IsdG is a heme-degrading monooxygenase from Bacillales. Its site for this 72-residue helical minibinder spans helices, strands and loops.

Target sequence: MIVVQNKFQTKKGFGEKMGAAFTKNDLETFKGFIRVEVLLTQGVEETDELSVNMYWEDKESFETWRNSDSFKKSHARPAEGSSEAKTESPIISNKISIFDVVAVKEGAVTK

Starting binder: QIPFDAANIERLQRALDSPGFDAFAHRLFAAWARRVNAGEAGESDADMRLEATVLDLYQQYSFRQREERRRQ

A model of the two together, with the target as the first chain:
Amino acid sequence: MIVVQNKFQTKKGFGEKMGAAFTKNDLETFKGFIRVEVLLTQGVEETDELSVNMYWEDKESFETWRNSDSFKKSHARPAEGSSEAKTESPIISNKISIFDVVAVKEGAVTK
Amino acid sequence: QIPFDAANIERLQRALDSPGFDAFAHRLFAAWARRVNAGEAGESDADMRLEATVLDLYQQYSFRQREERRRQ
């Protein structure tokens, strides 16, 4: 079991809005998908920090999803980058981390 | 400015393996932010699915970029 994390830094107020959309996809239709959890870091003052944690049975299952929307382009559009577009975007940055799950302890219903 | 709609998200998907993807994605995120600020984002299931689609594309792009750097 692996966790694939995408940690976003966003402009304040956009992390929660963005996070709500991450569960509106079809990830559950992919073999080996376990769950996704979306975490908004508490106590961040100037920005929002959003962690998207995908749980997969193995790397192969994740790789299948990663390549599923690979659209073989016959004619790629030239880059249309603009520094103004980047500064208007609520997404400041993101970082990818991949983890092996080395241990899990399950909670018990106490009542 | 470009609108946040299905046609532009499809164009983003076609650009997934191109050098222009990141820049175009940020244009769409800026369009989404304008809808959020206007109180128009996430009003329907259709809106939420468009938001999910662009986010899934950006995650796939980000993972591919990480994989390419790891091989270098």

Binder helix 2 lies against target Phe14 and the loop carrying Pro90, while helix 3 runs from target Met18 and Phe22 toward Trp65 and Ile96. All structures and shifts in binding here come from computation, not measurement. Each mutant is compared with the parent sequence, meaning the best design so far.

Predicted binding of IsdG deteriorates sharply after A23P+Q60R. In the parent sequence, Ala23 rests on target Gly81, and Gln60 touches target Trp65 and hydrogen-bonds to Asp69. The mutant cannot be placed reliably, so its contacts are unknown, though proline may well disrupt helix 2.

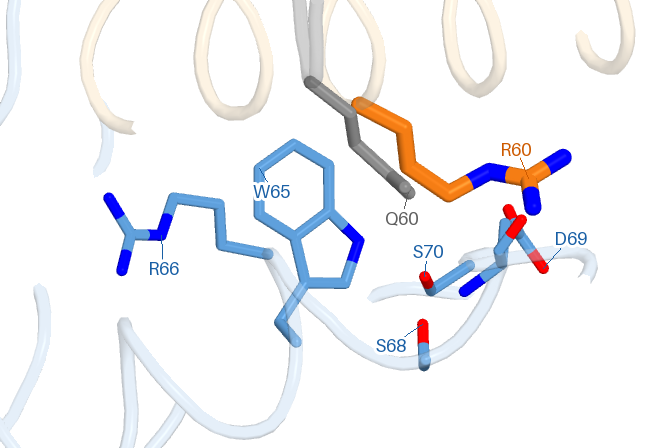
Q60R overlaid on the parent pose near target Trp65 and Asp69, with the old side chain gray, the new one orange and target residues blue. In every panel, a dashed line is a polar contact in that particular model; the text counts only contacts that most of the models share.

For modelled binding, D22L+A30L is harmful. Binder position 22 gives up its salt bridge to target Lys86, while Leu30 meets target Glu88 just as alanine did. Binder Asp56 also loses target Asn25, so the added hydrophobic bulk seems to buy nothing.

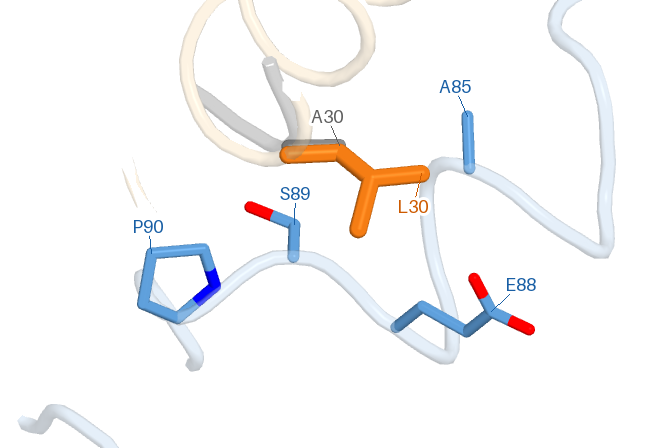
A30L beside target Ala85, Glu88 and Pro90.

With N37E+R66E, predicted affinity goes up. Binder residue 37 only grazes target Phe14 either way. Glu66 stays against target Ile96 but lacks the arginine's backbone hydrogen bond there and its contact with Ile98. Binder Asp56 and Gln60 gain interactions with target Trp65, which may compensate. Both swaps are carried forward.

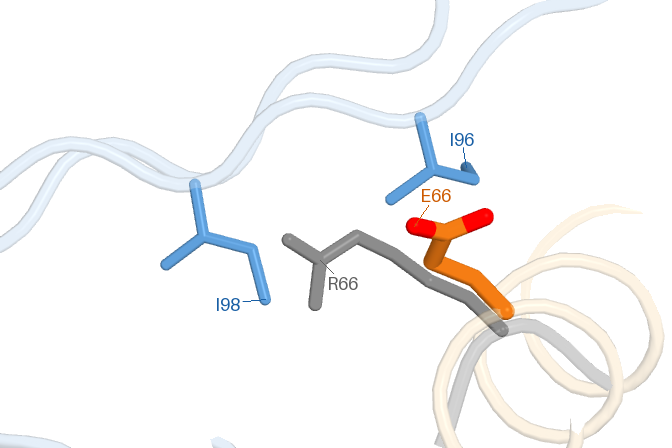
R66E beside target Ile96 and Ile98.

Introducing Q60E+S62A keeps computed affinity about level. Glu60 trades a hydrogen bond to the target's Trp65 backbone for a salt bridge with Arg66, while Ala62 keeps target Ile96 but loses the hydrogen bond to Asn94. Gains and losses may cancel, and the parent sequence stands.

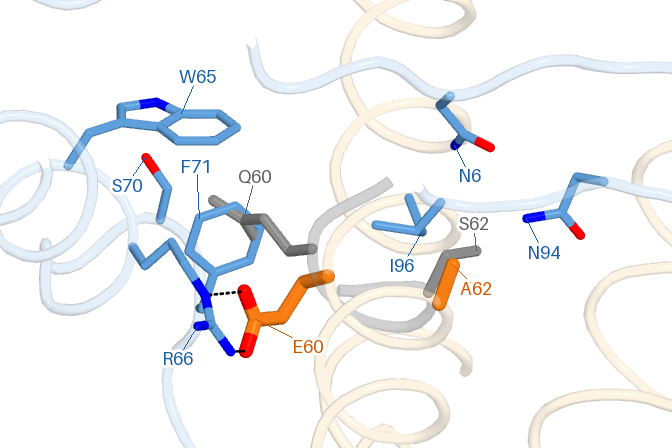
Q60E+S62A among target Trp65, Arg66, Asn94 and Ile96.

Binding after D22K+Q60R is predicted to improve. Arg60 keeps the bond to the target's Trp65 backbone and adds hydrogen bonding to Ser68. That plausibly outweighs placing Lys22 near target Lys86, where like charges replace a salt bridge. Both swaps join the parent sequence, and the result points to proline as the likelier problem in A23P+Q60R.

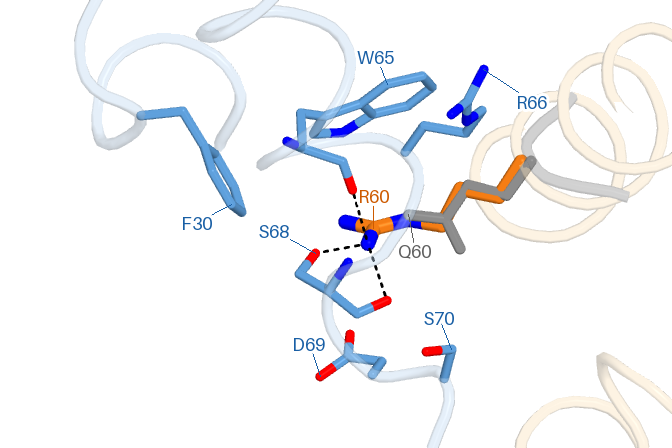
Q60R beside target Trp65, Arg66 and Ser68.

For predicted binding, D17S+Q59R is very harmful. Binder Asp17 has no lasting target contact, whereas Gln59 lies against target Phe22. No dependable pose emerges for the mutant, but a long, charged arginine may fit poorly beside that ring.

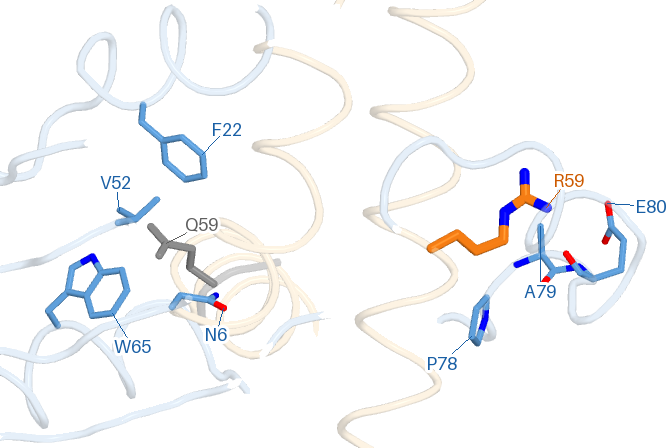
Q59R overlaid on the parent pose near target Asn6, Phe22 and Trp65.

With F21L+L55K, computed affinity drops steeply. Binder position 21 makes no steady contact in either form. Leu55 sits on target Met18 and Phe22, and lysine stays there, hydrogen-bonding to the Met18 backbone. Burying a charge in this nonpolar patch probably costs more than the bond returns.

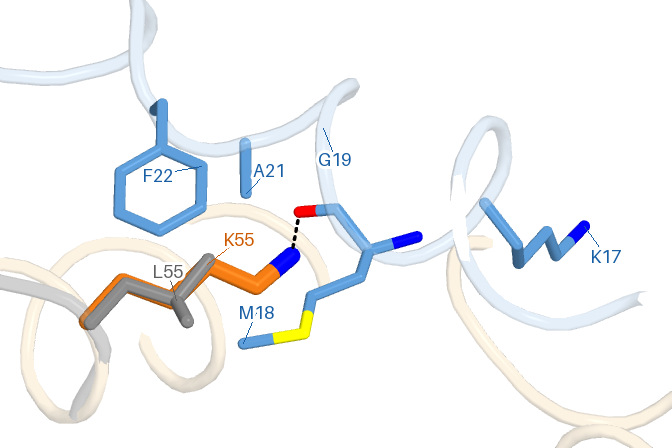
L55K against target Met18, Ala21 and Phe22.

Introducing S18D+M48R lowers expected affinity. Binder residue 18, previously free of the target, now just brushes Ser74 and Arg77. Met48 covers target Ala20 and Lys24, whereas arginine loses Ala20 and brings positive charge close to the lysine, a likely source of repulsion.

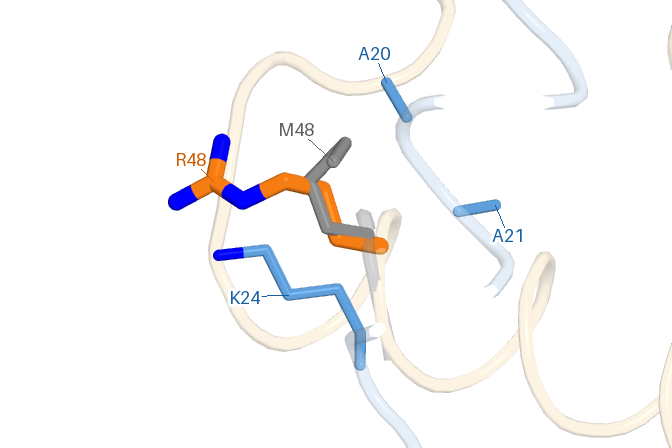
M48R beside target Ala20 and Lys24.

Modelled binding remains comparable after A33W+R64S. Trp33 keeps the alanine's contacts with target Phe14 and Pro90 and also reaches Lys11. Ser64 hydrogen-bonds to target Arg66 but lacks the arginine's reach to Asn67 and Ser68. The swaps may offset each other, and neither is kept.

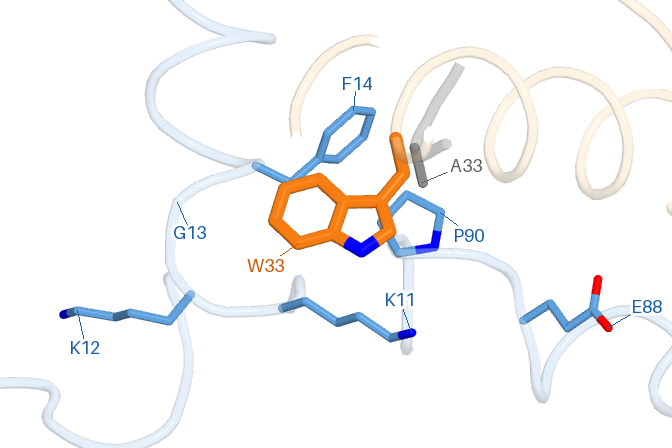
A33W near target Lys11, Phe14 and Pro90.

R27Y+F29V is detrimental to predicted binding. Binder Arg27 forms a salt bridge and a backbone hydrogen bond with target Glu80, while tyrosine merely skims Ala85. Val29 still meets target Pro90 and Ile91, though with less surface than phenylalanine. Either change could be responsible.

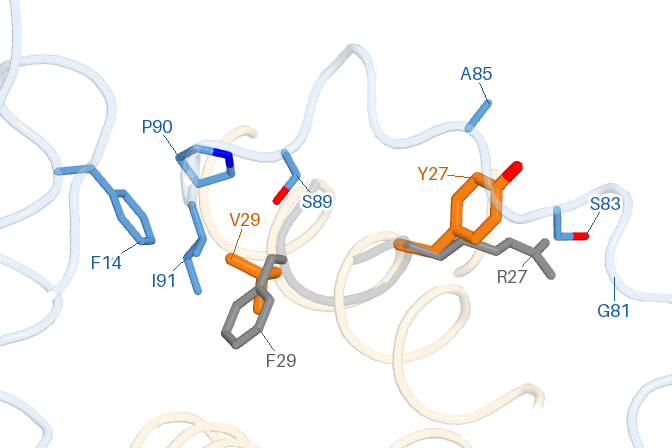
R27Y+F29V along target Ala85, Pro90 and Ile91.

With A30I+W32S, modelled affinity goes down. Ile30 extends that position's contact from target Glu88 to Ala85 and Ser89. Ser32, however, leaves target Phe14, Lys17, Met18 and Pro90 without the tryptophan ring that spanned them, probably the greater effect.

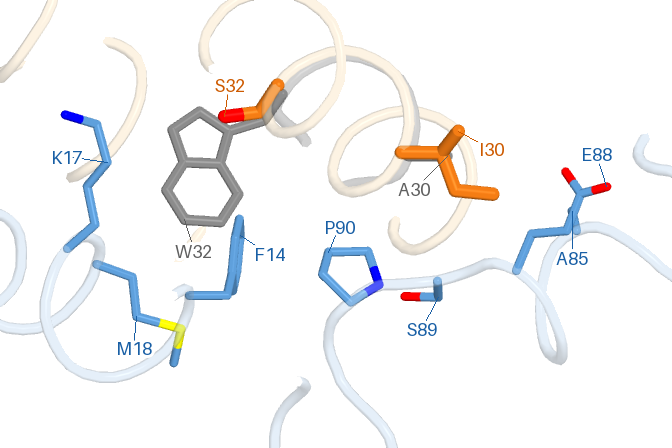
A30I+W32S among target Phe14, Met18, Glu88 and Pro90.

Introducing F21Y+A52V greatly lowers predicted affinity. Binder residue 21 still lacks a steady target partner. Ala52 touches target Lys24, and valine adds Ala21 and Asn25, but binder Phe24, Met48 and Glu67 lose contacts. Valine may crowd a tight spot, or tyrosine may disturb the binder's own fold.

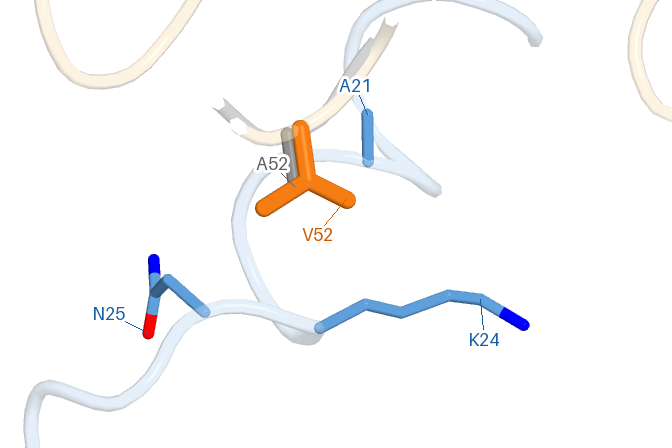
A52V against target Ala21, Lys24 and Asn25.

Computed binding deteriorates after M48V+R60F. The shorter Val48 keeps target Lys24 but loses Ala20. Phe60 nestles against target Trp65, Arg66 and Phe71, yet cannot make the arginine's hydrogen bonds to Trp65 and Ser68. Both losses plausibly contribute.

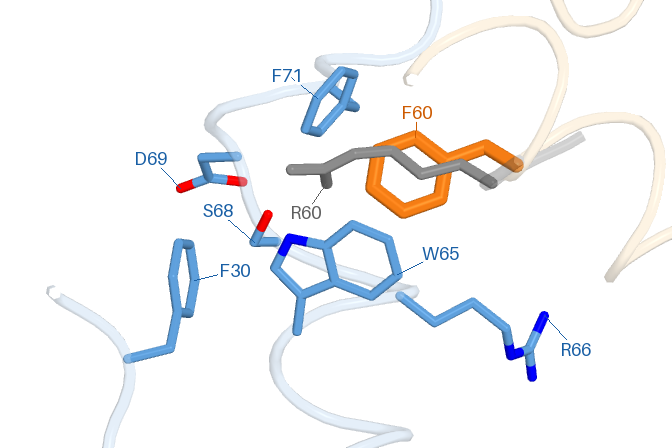
R60F among target Trp65, Ser68 and Phe71.

For expected binding, H26Q+R60M is severely harmful. Gln26 preserves the histidine's hydrogen bond to target Ser89 but not its packing against Lys86 and Ile91. Met60 retains only a nonpolar contact with target Trp65. Both interface helices thus appear to loosen their hold.

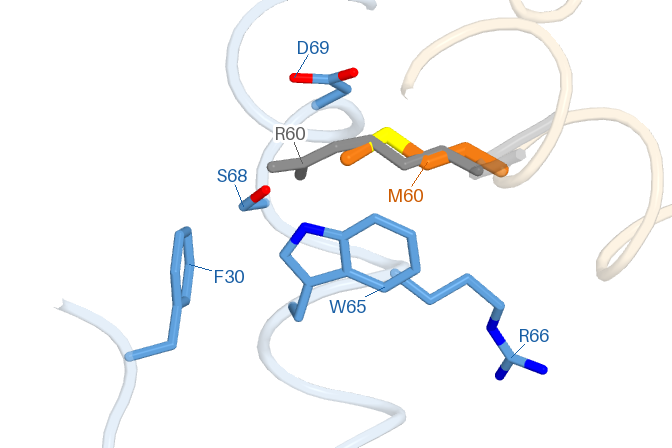
R60M beside target Trp65 and Ser68.

With D45L+S62T, predicted affinity falls. Binder position 45 loses a glancing contact with target Lys24. Thr62 hydrogen-bonds to target Asn6 instead of Asn94 and no longer rests on Ile96, suggesting that the branched side chain suits these strands less well than serine.

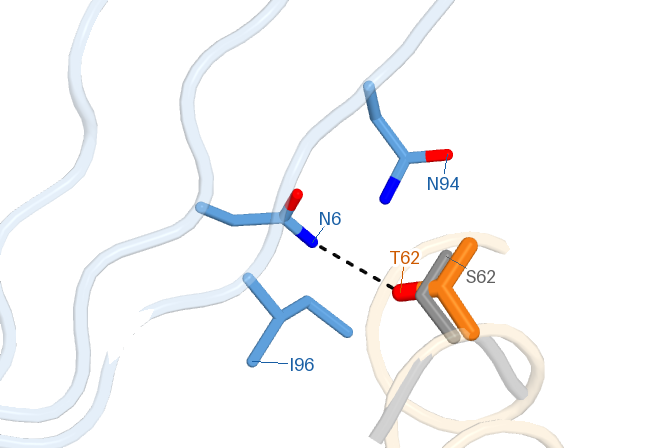
S62T near target Asn6, Asn94 and Ile96.

Introducing R34I+R60L sharply lowers modelled affinity. Ile34 forfeits the salt bridge to target Glu88. Leu60 contacts target Trp65, Arg66 and Phe71 without hydrogen bonding, much as phenylalanine does. Losing polar anchors at both sites is the likely cost.

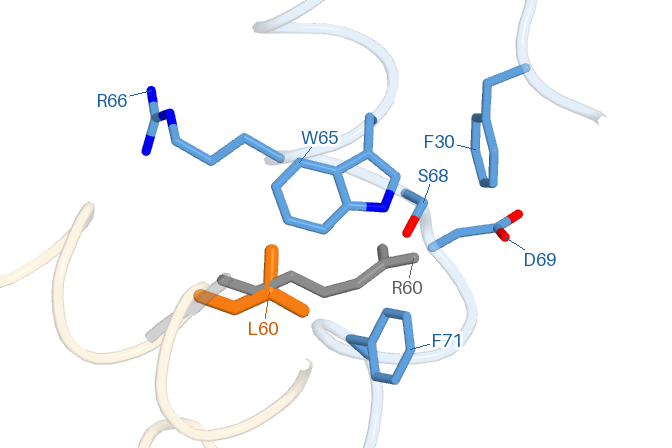
R60L among target Trp65, Arg66 and Phe71.

Predicted binding improves after E51L+R60Q. Where Glu51 hardly reaches target Ala21, leucine settles onto both Ala21 and Met18, extending the nonpolar contact beside binder Leu55. Gln60 maintains hydrogen bonds to the target's Trp65 backbone and Ser68, and binder Glu43 gains a salt bridge with target Lys17. The new packing is a plausible cause, though neither swap is tested alone. Both are carried forward.

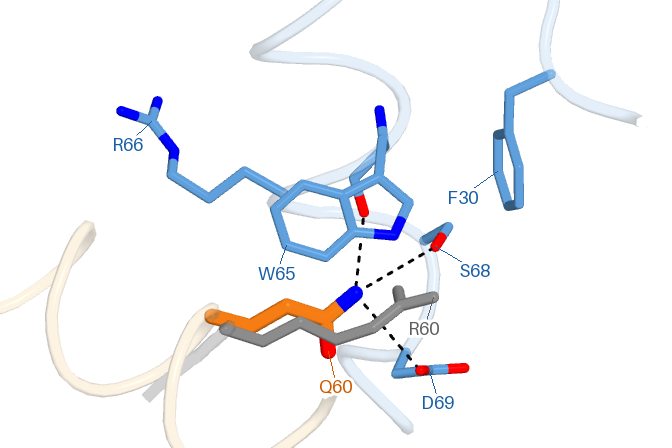
R60Q beside target Trp65, Ser68 and Asp69.

This last mutant is the best design overall, with far better predicted binding than the start. Because position 60 is glutamine again, the net change is D22K+N37E+E51L+R66E.

Final binder: QIPFDAANIERLQRALDSPGFKAFAHRLFAAWARRVEAGEAGESDADMRLLATVLDLYQQYSFRQEEERRRQ

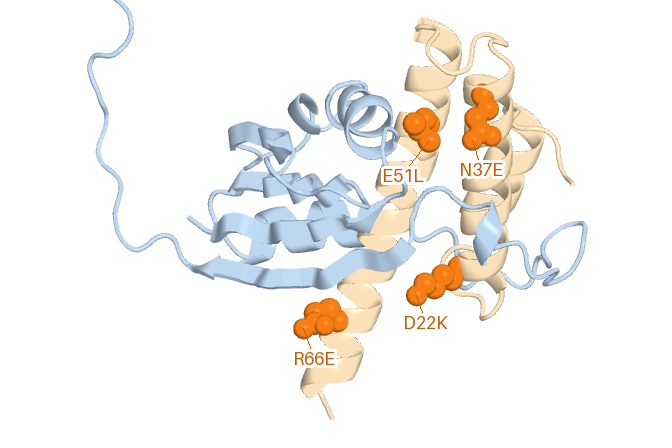
The final complex, with the target pale blue, the binder pale orange and side chains that differ from the start as orange spheres.

The predictions favor a nonpolar binder face edged with polar anchors, although paired swaps make each position's role an inference. On helix 2, they favor Trp32 over target Phe14 and Met18, the rings of His26 and Phe29 against target Ile91, and arginines at 27 and 34 near the target loop bearing Glu80 and Glu88. On helix 3, they favor leucines at 51 and 55 over target Met18, a long uncharged Met48, a small Ala52, Gln59 beside target Phe22, and a small unbranched residue at 62. Binder Phe63 sits among target Val4, Met54, Phe62 and Trp65, but is never varied.

Binder position 60 fares best with a hydrogen-bond donor, glutamine or arginine, facing target Trp65 and Ser68, and every mutant with a hydrophobic residue there ranks lower. The predictions also argue against proline within helix 2, positive charge at binder positions 48, 55 or 59, and shrinking Trp32.